# Nanobody design against Conidiobolus coronatus thioredoxin

Target, thioredoxin from Conidiobolus coronatus: MIHEVTSEKEFNQTLQENETVIYDFSAEWCGPCRYIEPVVMELSEAYTDVKVYKLDVDKVSSVAESQRIRAMPTLKLYKNGQPVHEVIGPDQKAIENLFHN

Starting nanobody, numbered sequentially rather than by an antibody scheme: QVQLVESGGGLVQTGDSLRLSCAASGRTLSNYGFGWFRQAPGKERELVAAIYEIYDFTYYADFAKGRFTISRDNAKNMLYLRMSSLKPEDTAVYYCAAIYVNRVSRGSDNFDYWGQGTQVTVSS

A model of the two together, with the target as the first chain:
């Protein structure tokens, strides 16, 4: 189960509390975002040492702006609070590879 | 390149139904999602509904749920918006728009191609 983060304070807290985090940046109207949801959920259950969160760019626009989210879906990998790698678009293999890093 | 031409607008009365049409032409139309937007005088343009056929996905804004239906006819390259129970608040220019399906979106109002719009006026 992927927890939806609904505030900038919570976003910052998740990065402080966890060594390895993947964020799924999405929007309700985004068709390709809905398409990859099952894959991301399956990976989050398989890689339990990676904390996976979801953030709606329309609801928390301040974070979308500070994280420079320009296209959706965007999945970003954070290690020790720092962005390390990202996947833009509904590329299942690239998303799976993100979990291996 | 995608070209979009809207039609079907007009003057109707409160409670009426109206179907808007959008003729799409261009190459690789299957690579696009489509949407209807509207803009009332003095207001920002807003998303009404979107359809991503390749993903079997539709979206409706809250004000449109239960009253409006977006659909496509791929054989004719037509996009439709059926509007029912129309209210004066629905008065606006309605735009058809297209967006590349493969992650090149930057927000709902940043669709890649736009029609010129069709006026819908709902009298009380």
């Amino acid at each position: 189960m992927i927890h939806e983060v609904t505030s900038e304070k919570e976003f910052n807290q998740t990065l402080q509390e966890n060594e390895t985090v993947i964020y799924d940046f999405s929007a309700e109207w985004c068709g390709p975002c809905r398409y990859i949801e099952p894959v991301v959920m399956e990976l989050s259950e398989a890689y339990t040492d990676v904390k996976v969160y979801k953030l709606d760019v329309d609801k928390v626009s301040s974070v979308a702006e500070s994280q420079r989210i320009r296209a959706m879906p965007t999945l970003k990998l954070y290690k020790n609070g720092q962005p390390v790698h990202e996947v833009i678009g509904p590329d299942q293999k690239a998303i799976e590879n993100l979990f291996h890093n | 390149q995608v070209q979009l031409v809207e039609s079907g607008g007009g003057l109707v009365q409160t409670g009426d139904s109206l179907r808007l049409s959008c003729a799409a032409s261009g190459r690789t139309l299957s690579n696009y999602g489509f949407g209807w937007f509207r803009q009332a005088p003095g207001k920002e343009r807003e998303l009404v509904a979107a359809i991503y056929e390749i993903y079997d996905f539709t979206y409706y804004a809250d004000f449109a749920k239960g009253r409006f239906t977006i659909s496509r006819d791929n054989a004719k390259n037509m996009l439709y918006l059926r509007m029912s129970s129309l209210k004066p608040e629905d008065t606006a220019v309605y735009y058809c728009a297209a967006i590349y399906v493969n992650r090149v979106s930057r927000g709902s109002d940043n669709f890649d191609y736009w029609g010129q719009g069709t006026q819908v006026t709902v009298s009380s």

All structures and binding outcomes described here are computational estimates, and none was measured.

1. The first design applied Y52F+Y55W to the starting nanobody, which served as the template. Both CDR2 tyrosines lay against the target's Gly31 and Pro32, and Tyr55 also reached its Tyr35. Predicted affinity decreased. The complex could not be modelled reliably, leaving it unclear whether the lost hydroxyl, the larger ring or both mattered.

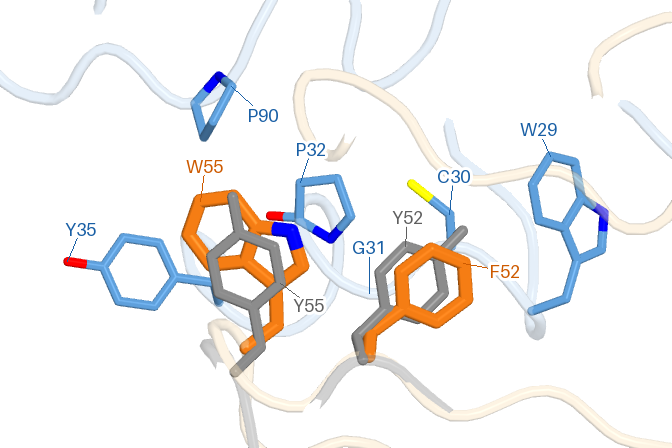
Y52F+Y55W overlaid on the template's pose near target Gly31, Pro32 and Tyr35, with old side chains gray, new ones orange and target residues blue. These views use one predicted model apiece and draw its polar contacts as dashes; the text counts only contacts that most of the models share.

2. Y55W was made alone, enlarging the ring that covered target Gly31, Pro32 and Tyr35. This design ranked lower than the template and had no dependable pose. Tryptophan was enough to cause a loss, perhaps because its indole fitted poorly in this binding arrangement.

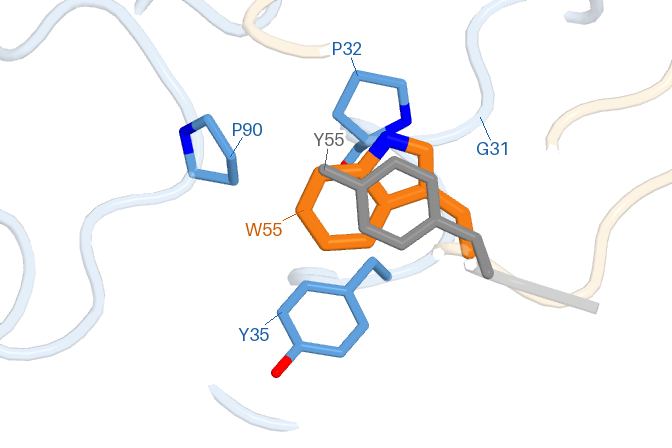
Y55W overlaid on the template's pose beside target Gly31, Pro32 and Tyr35.

3. F57E put an acid in place of the CDR2 phenylalanine that contacted target Trp29, Gly31 and Arg34. The change was computed to be unfavorable. Glutamate can pair with arginine, but the model was too uncertain to show such a pair, and the starting interface may have depended on the ring's broad contact.

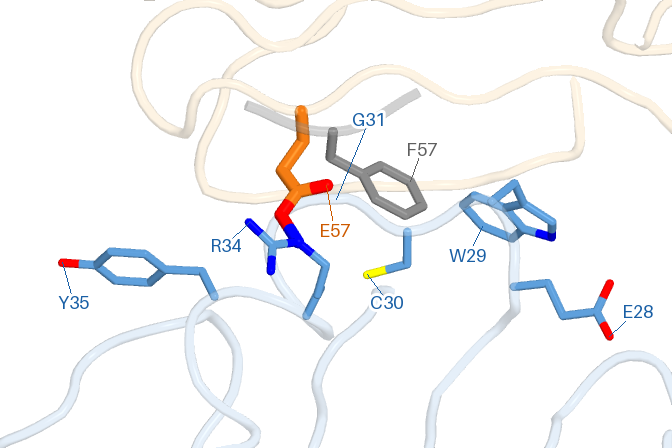
F57E with target Trp29, Gly31 and Arg34.

4. Y52F+I99R removed the hydroxyl from Tyr52, next to target Gly31 and Pro32, and added a charge at CDR3 Ile99, which only grazed target Trp29. Predicted affinity was lower. No trustworthy placement emerged, and the effects of the two changes could not be separated.

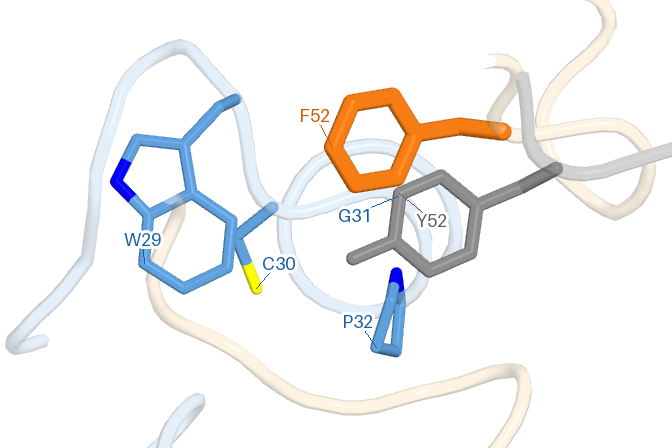
Y52F overlaid on the template's pose near target Trp29, Gly31 and Pro32.

5. Y52F+S105N+S108M combined the same CDR2 change with two in CDR3. Ser105 lightly brushed target Trp29, Arg70, Ala71 and Met72, while Ser108 had no persistent contact. The design ranked far below the template. Without a reliable pose, the size of the drop went unexplained.

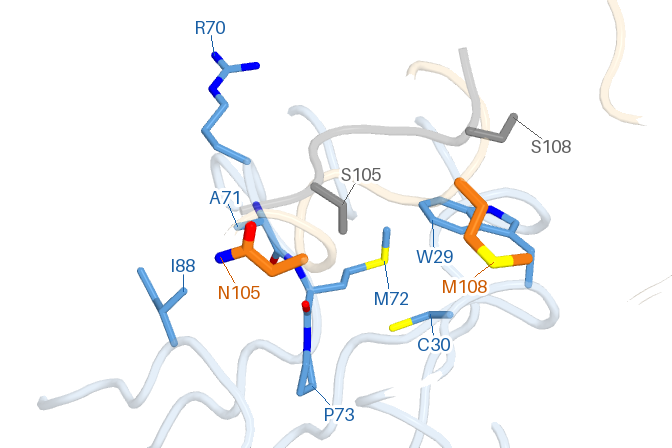
S105N+S108M overlaid on the template's pose near target Trp29, Arg70, Ala71 and Met72.

6. In Y59I+V101I, isoleucine replaced both a CDR2 tyrosine resting on target Glu28 and Trp29 and a CDR3 valine in marginal contact with target Pro32. The pair was predicted to be deleterious, and its binding geometry was uncertain. A branched side chain may have covered Trp29 less well than a flat ring, although neither change was tested alone.

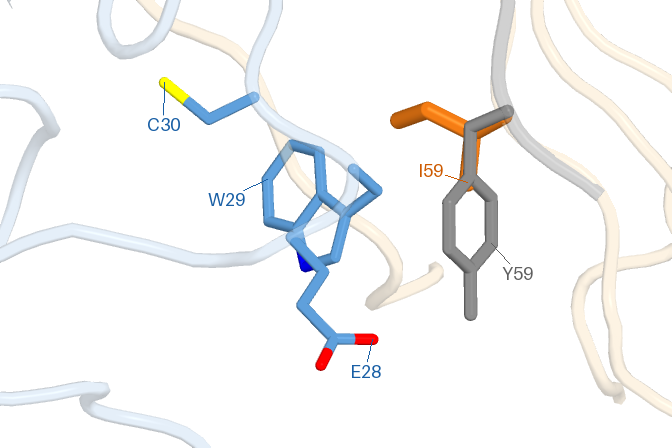
Y59I overlaid on the template's pose beside target Glu28 and Trp29.

7. R103Y exchanged the CDR3 arginine lying against target Ile88 for an aromatic residue. Predicted affinity was about the same, and the template was retained. Tyr103 contacted target Ala71 instead, which suggested that one nonpolar contact had been traded for another and that the positive charge was dispensable.

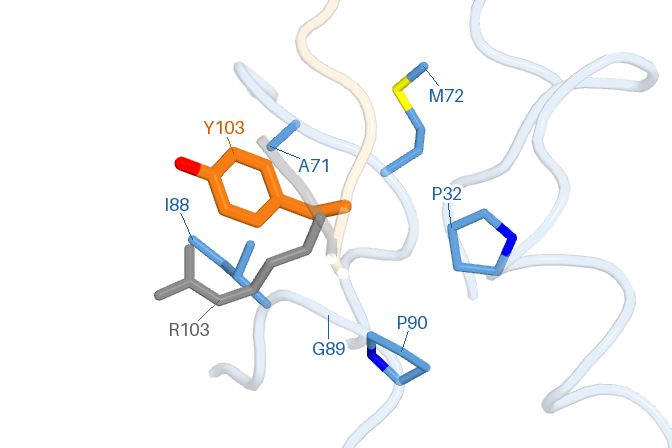
R103Y with target Ala71, Met72 and Ile88.

8. F57N+S105T made two polar substitutions, at the ring touching target Trp29, Gly31 and Arg34 and at the serine skimming target Trp29 and Arg70 to Met72. The design ranked lower and could not be placed with confidence. As in design 3, losing the Phe57 ring was a plausible cause, but Thr105 could also have contributed.

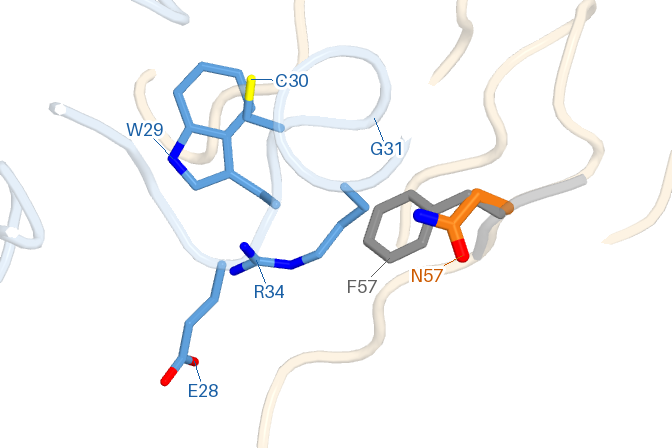
F57N overlaid on the template's pose near target Trp29, Gly31 and Arg34.

9. Y55F removed only the hydroxyl from the tyrosine on target Gly31, Pro32 and Tyr35. The change was predicted to be neutral and was not carried forward. Phe55 kept the same partners, so the ring appeared to do the work, as suits a surface of glycine, proline and tyrosine.

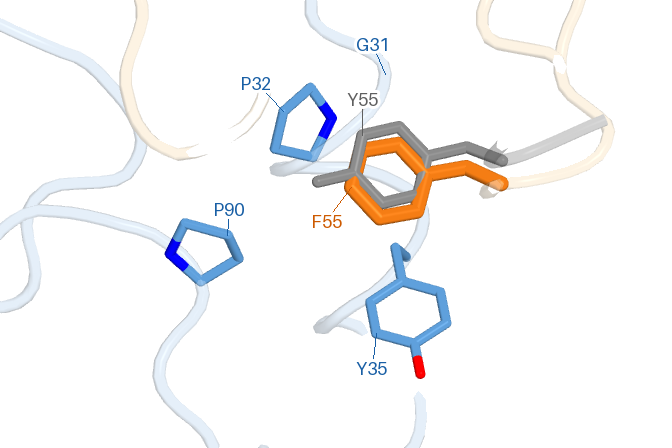
Y55F with target Gly31, Pro32 and Tyr35.

10. S105F placed a large hydrophobic group where serine had made only glancing contact with target Trp29, Arg70, Ala71 and Met72. The design ranked level with the template, which stayed in place. Phe105 settled against target Ala71, but that small nonpolar surface apparently offered no net gain.

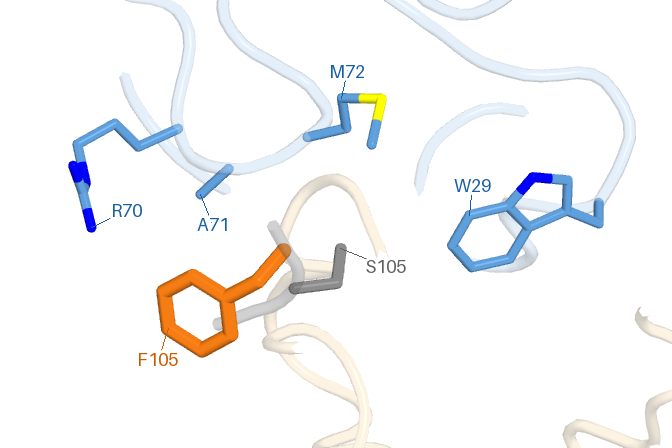
S105F with target Trp29, Arg70, Ala71 and Met72.

11. Y52D+R103L replaced the ring on target Gly31 and Pro32 with a short acid, and the arginine on target Ile88 with leucine. Predicted affinity decreased, and the pose was unresolved. Since position 103 had tolerated tyrosine, a charge facing glycine and proline was the likelier problem, though this design did not isolate it.

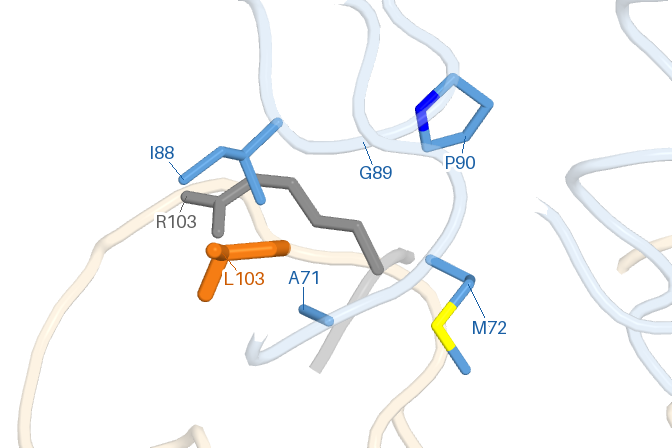
R103L with target Ala71, Ile88 and Pro90.

12. Y55W+G107Y enlarged the ring on target Gly31, Pro32 and Tyr35 and added a side chain at CDR3 Gly107, which had no lasting target contact. Predicted affinity increased, and this design became the template. Trp55 kept the old partners, Tyr107 lay against target Arg70, and the nanobody shifted on the target. Its Ser105 now hydrogen-bonded to the Arg70 backbone and contacted Ala71, and its Arg106 reached target Trp29. Meanwhile, framework Leu47 left Trp29, and Tyr52 left Gly31 and Pro32. Because Y55W alone had been unfavorable, Tyr107 was the likelier source of the gain, either by itself or together with Trp55.

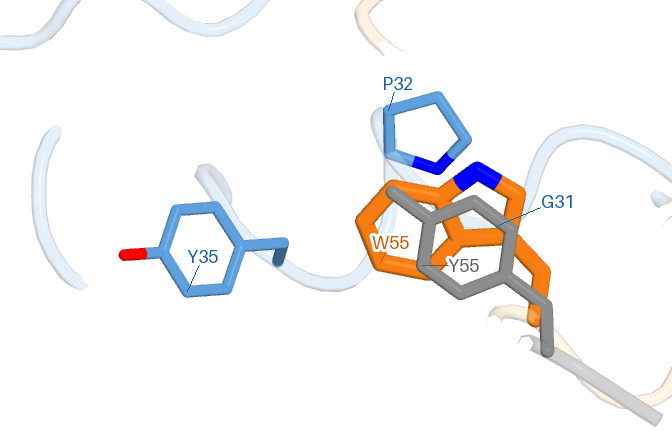
Y55W beside target Gly31, Pro32 and Tyr35, with the previous nanobody overlaid on this design's pose.

13. F57E was made on the new template, in which Phe57 contacted only target Trp29. The design ranked higher and took over as the template. Glu57 stayed against Trp29 and formed a salt bridge with target Arg34, while the nanobody's Tyr52 also gained contact with Trp29. The same change had been unfavorable in design 3. The shifted pose probably left the ring with less to contribute and put an acid within reach of the arginine.

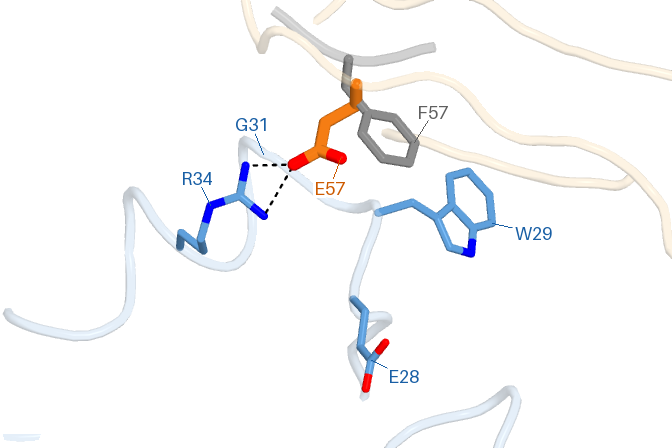
F57E with target Glu28, Trp29, Gly31 and Arg34.

14. T28N+G33A+D109E changed two nanobody CDR1 residues with no regular target contact and lengthened CDR3 Asp109, which formed a salt bridge with target Arg70. The combination was predicted to be neutral and was not adopted. Glu109 preserved the bridge, suggesting that either acid could serve. The CDR1 positions stayed off the target, and the nanobody's Arg103 lost a contact with target Ala71.

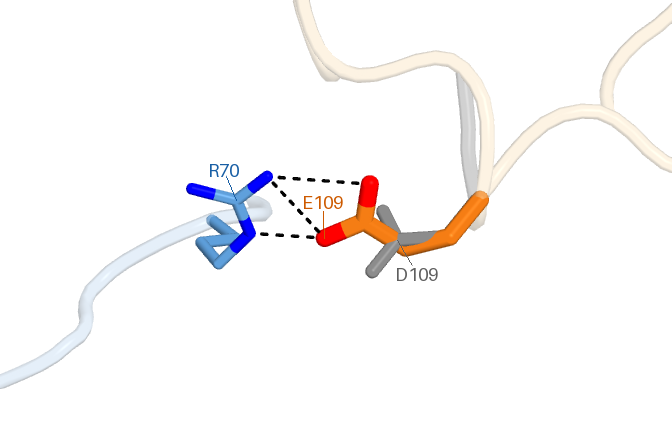
D109E with target Arg70.

15. Y107D substituted an acid for the tyrosine lying on target Arg70. Predicted affinity was much lower, even though Asp107 kept contact with Arg70 and formed a salt bridge to it. A broad ring can stack against arginine's flat guanidinium group, and a short carboxylate probably could not replace that. With Asp109 already paired to the same arginine, a second acid may also have added repulsion.

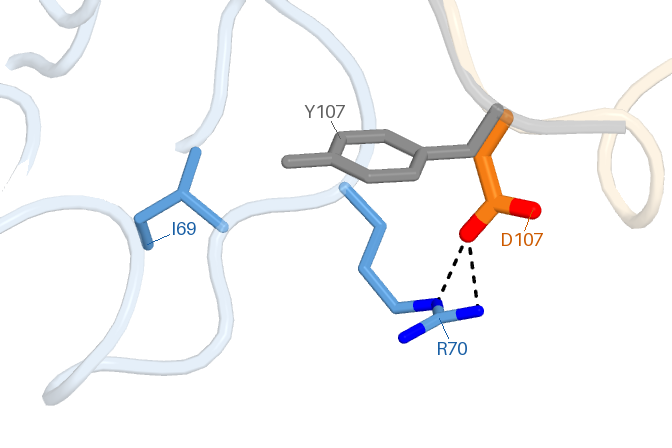
Y107D with target Ile69 and Arg70.

16. G33A+D109E again altered the noncontacting nanobody Gly33 and the aspartate paired with target Arg70, this time leaving Thr28 intact. The ranking was essentially unchanged, as was the template. The salt bridge persisted and Arg103 again lost target Ala71. The resemblance to design 14 indicated that T28N had made little difference.

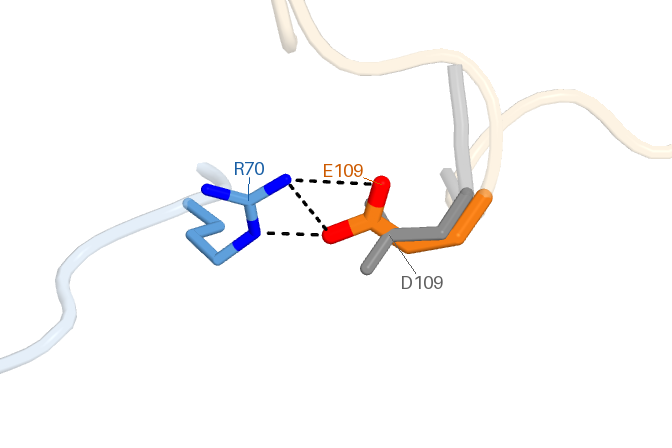
The D109E change beside target Arg70.

17. D109N converted the carboxylate paired with target Arg70 into a neutral amide of similar size. The change was computed to be strongly unfavorable. Asn109 made no stable target contact, and the neighboring Asn110 lost its hydrogen bond to the Arg70 backbone. Together with the tolerance for glutamate, this implied that negative charge at position 109 held this part of CDR3 on the target.

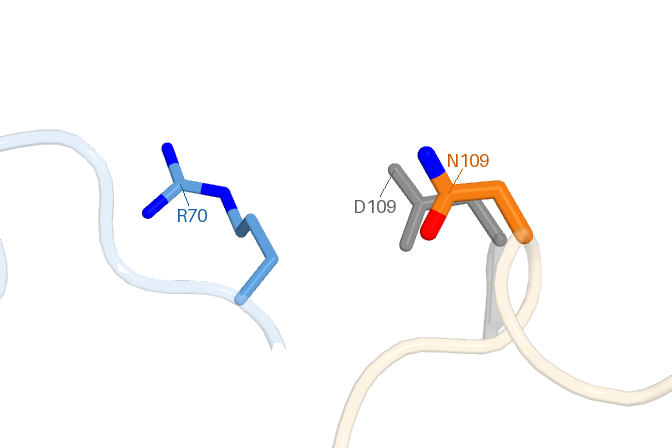
D109N with target Arg70.

18. I54R+W55Y+Y100D restored tyrosine where Trp55 covered target Gly31, Pro32 and Tyr35, and introduced charges at CDR2 Ile54 and CDR3 Tyr100, neither of which consistently touched the target. Predicted affinity was higher, making this the template. Tyr55 contacted Gly31 and Pro32 but not Tyr35, Arg54 and Asp100 remained out of contact, and the nanobody's Arg106 left target Trp29. These contacts did not explain the gain, and no single change could be credited.

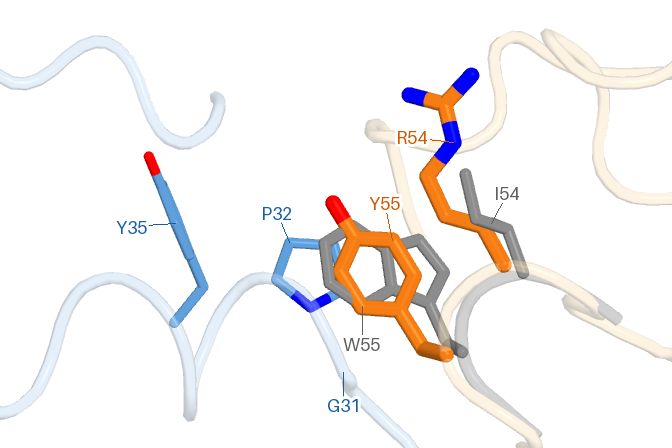
I54R+W55Y near target Gly31, Pro32 and Tyr35.

19. Y107M replaced the ring against target Arg70 with a flexible, nonpolar chain. The design ranked lower and was set aside. Met107 still touched Arg70, and the nanobody's Arg106 regained target Trp29. With both methionine and aspartate falling short despite keeping contact, the flat aromatic face of tyrosine seemed to be what suited this arginine.

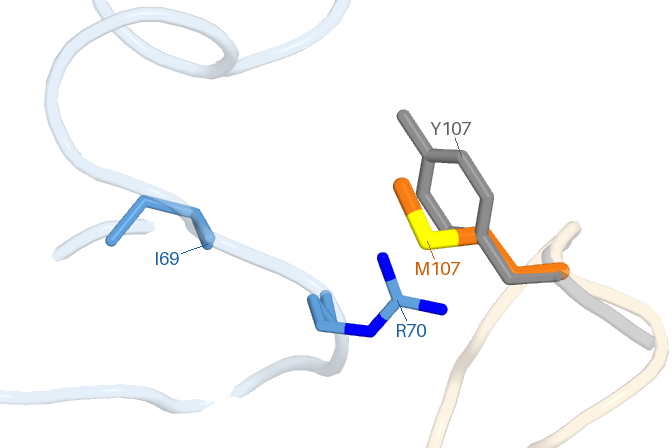
Y107M with target Ile69 and Arg70.

Design 18 was the best overall. It differed from the starting nanobody by I54R+F57E+Y100D+G107Y, ranked far higher, and had a confidently modelled interface.

Final sequence: QVQLVESGGGLVQTGDSLRLSCAASGRTLSNYGFGWFRQAPGKERELVAAIYERYDETYYADFAKGRFTISRDNAKNMLYLRMSSLKPEDTAVYYCAAIDVNRVSRYSDNFDYWGQGTQVTVSS

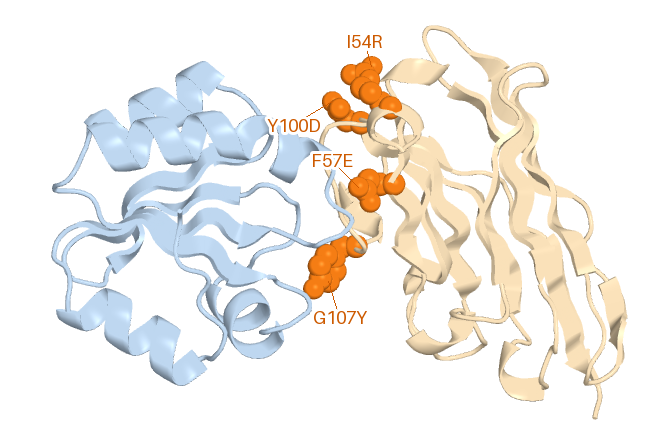
The final complex, with the target pale blue, the nanobody pale orange and side chains that differ from the start shown as orange spheres.

The predictions favored a binder that engaged two neighboring patches of the target. At target Arg70, they favored tyrosine at nanobody position 107 and an acid at 109, with Ser105 and Asn110 hydrogen-bonding to the arginine's backbone. At the patch from target Trp29 to Arg34, the best model placed Tyr52 and Tyr59 on Trp29, Tyr55 on Gly31 and Pro32, and Glu57 against Trp29 and in a salt bridge with Arg34. Phenylalanine served equally well at 55 in the starting design, while glutamate at 57 was favored only after the pose had shifted.

Between the patches, nanobody Val104 contacted target Trp29, Cys30, Pro32 and Met72 and made a backbone-to-backbone hydrogen bond with Met72. Nanobody Arg106 paired with target Asp58, and Asn102 lay on target Pro90. These three positions were never varied, so their value was suggested by the model alone.

The predictions argued most strongly against neutralizing position 109 or trading the ring at 107 for an acid, even one that formed a salt bridge. Methionine at 107 and tryptophan at 55 as a lone change were also disfavored. Replacing Tyr52 or Tyr59 looked risky, although both were changed only alongside other positions in the starting design, where extra aromatic bulk at 103 or 105 brought no predicted benefit.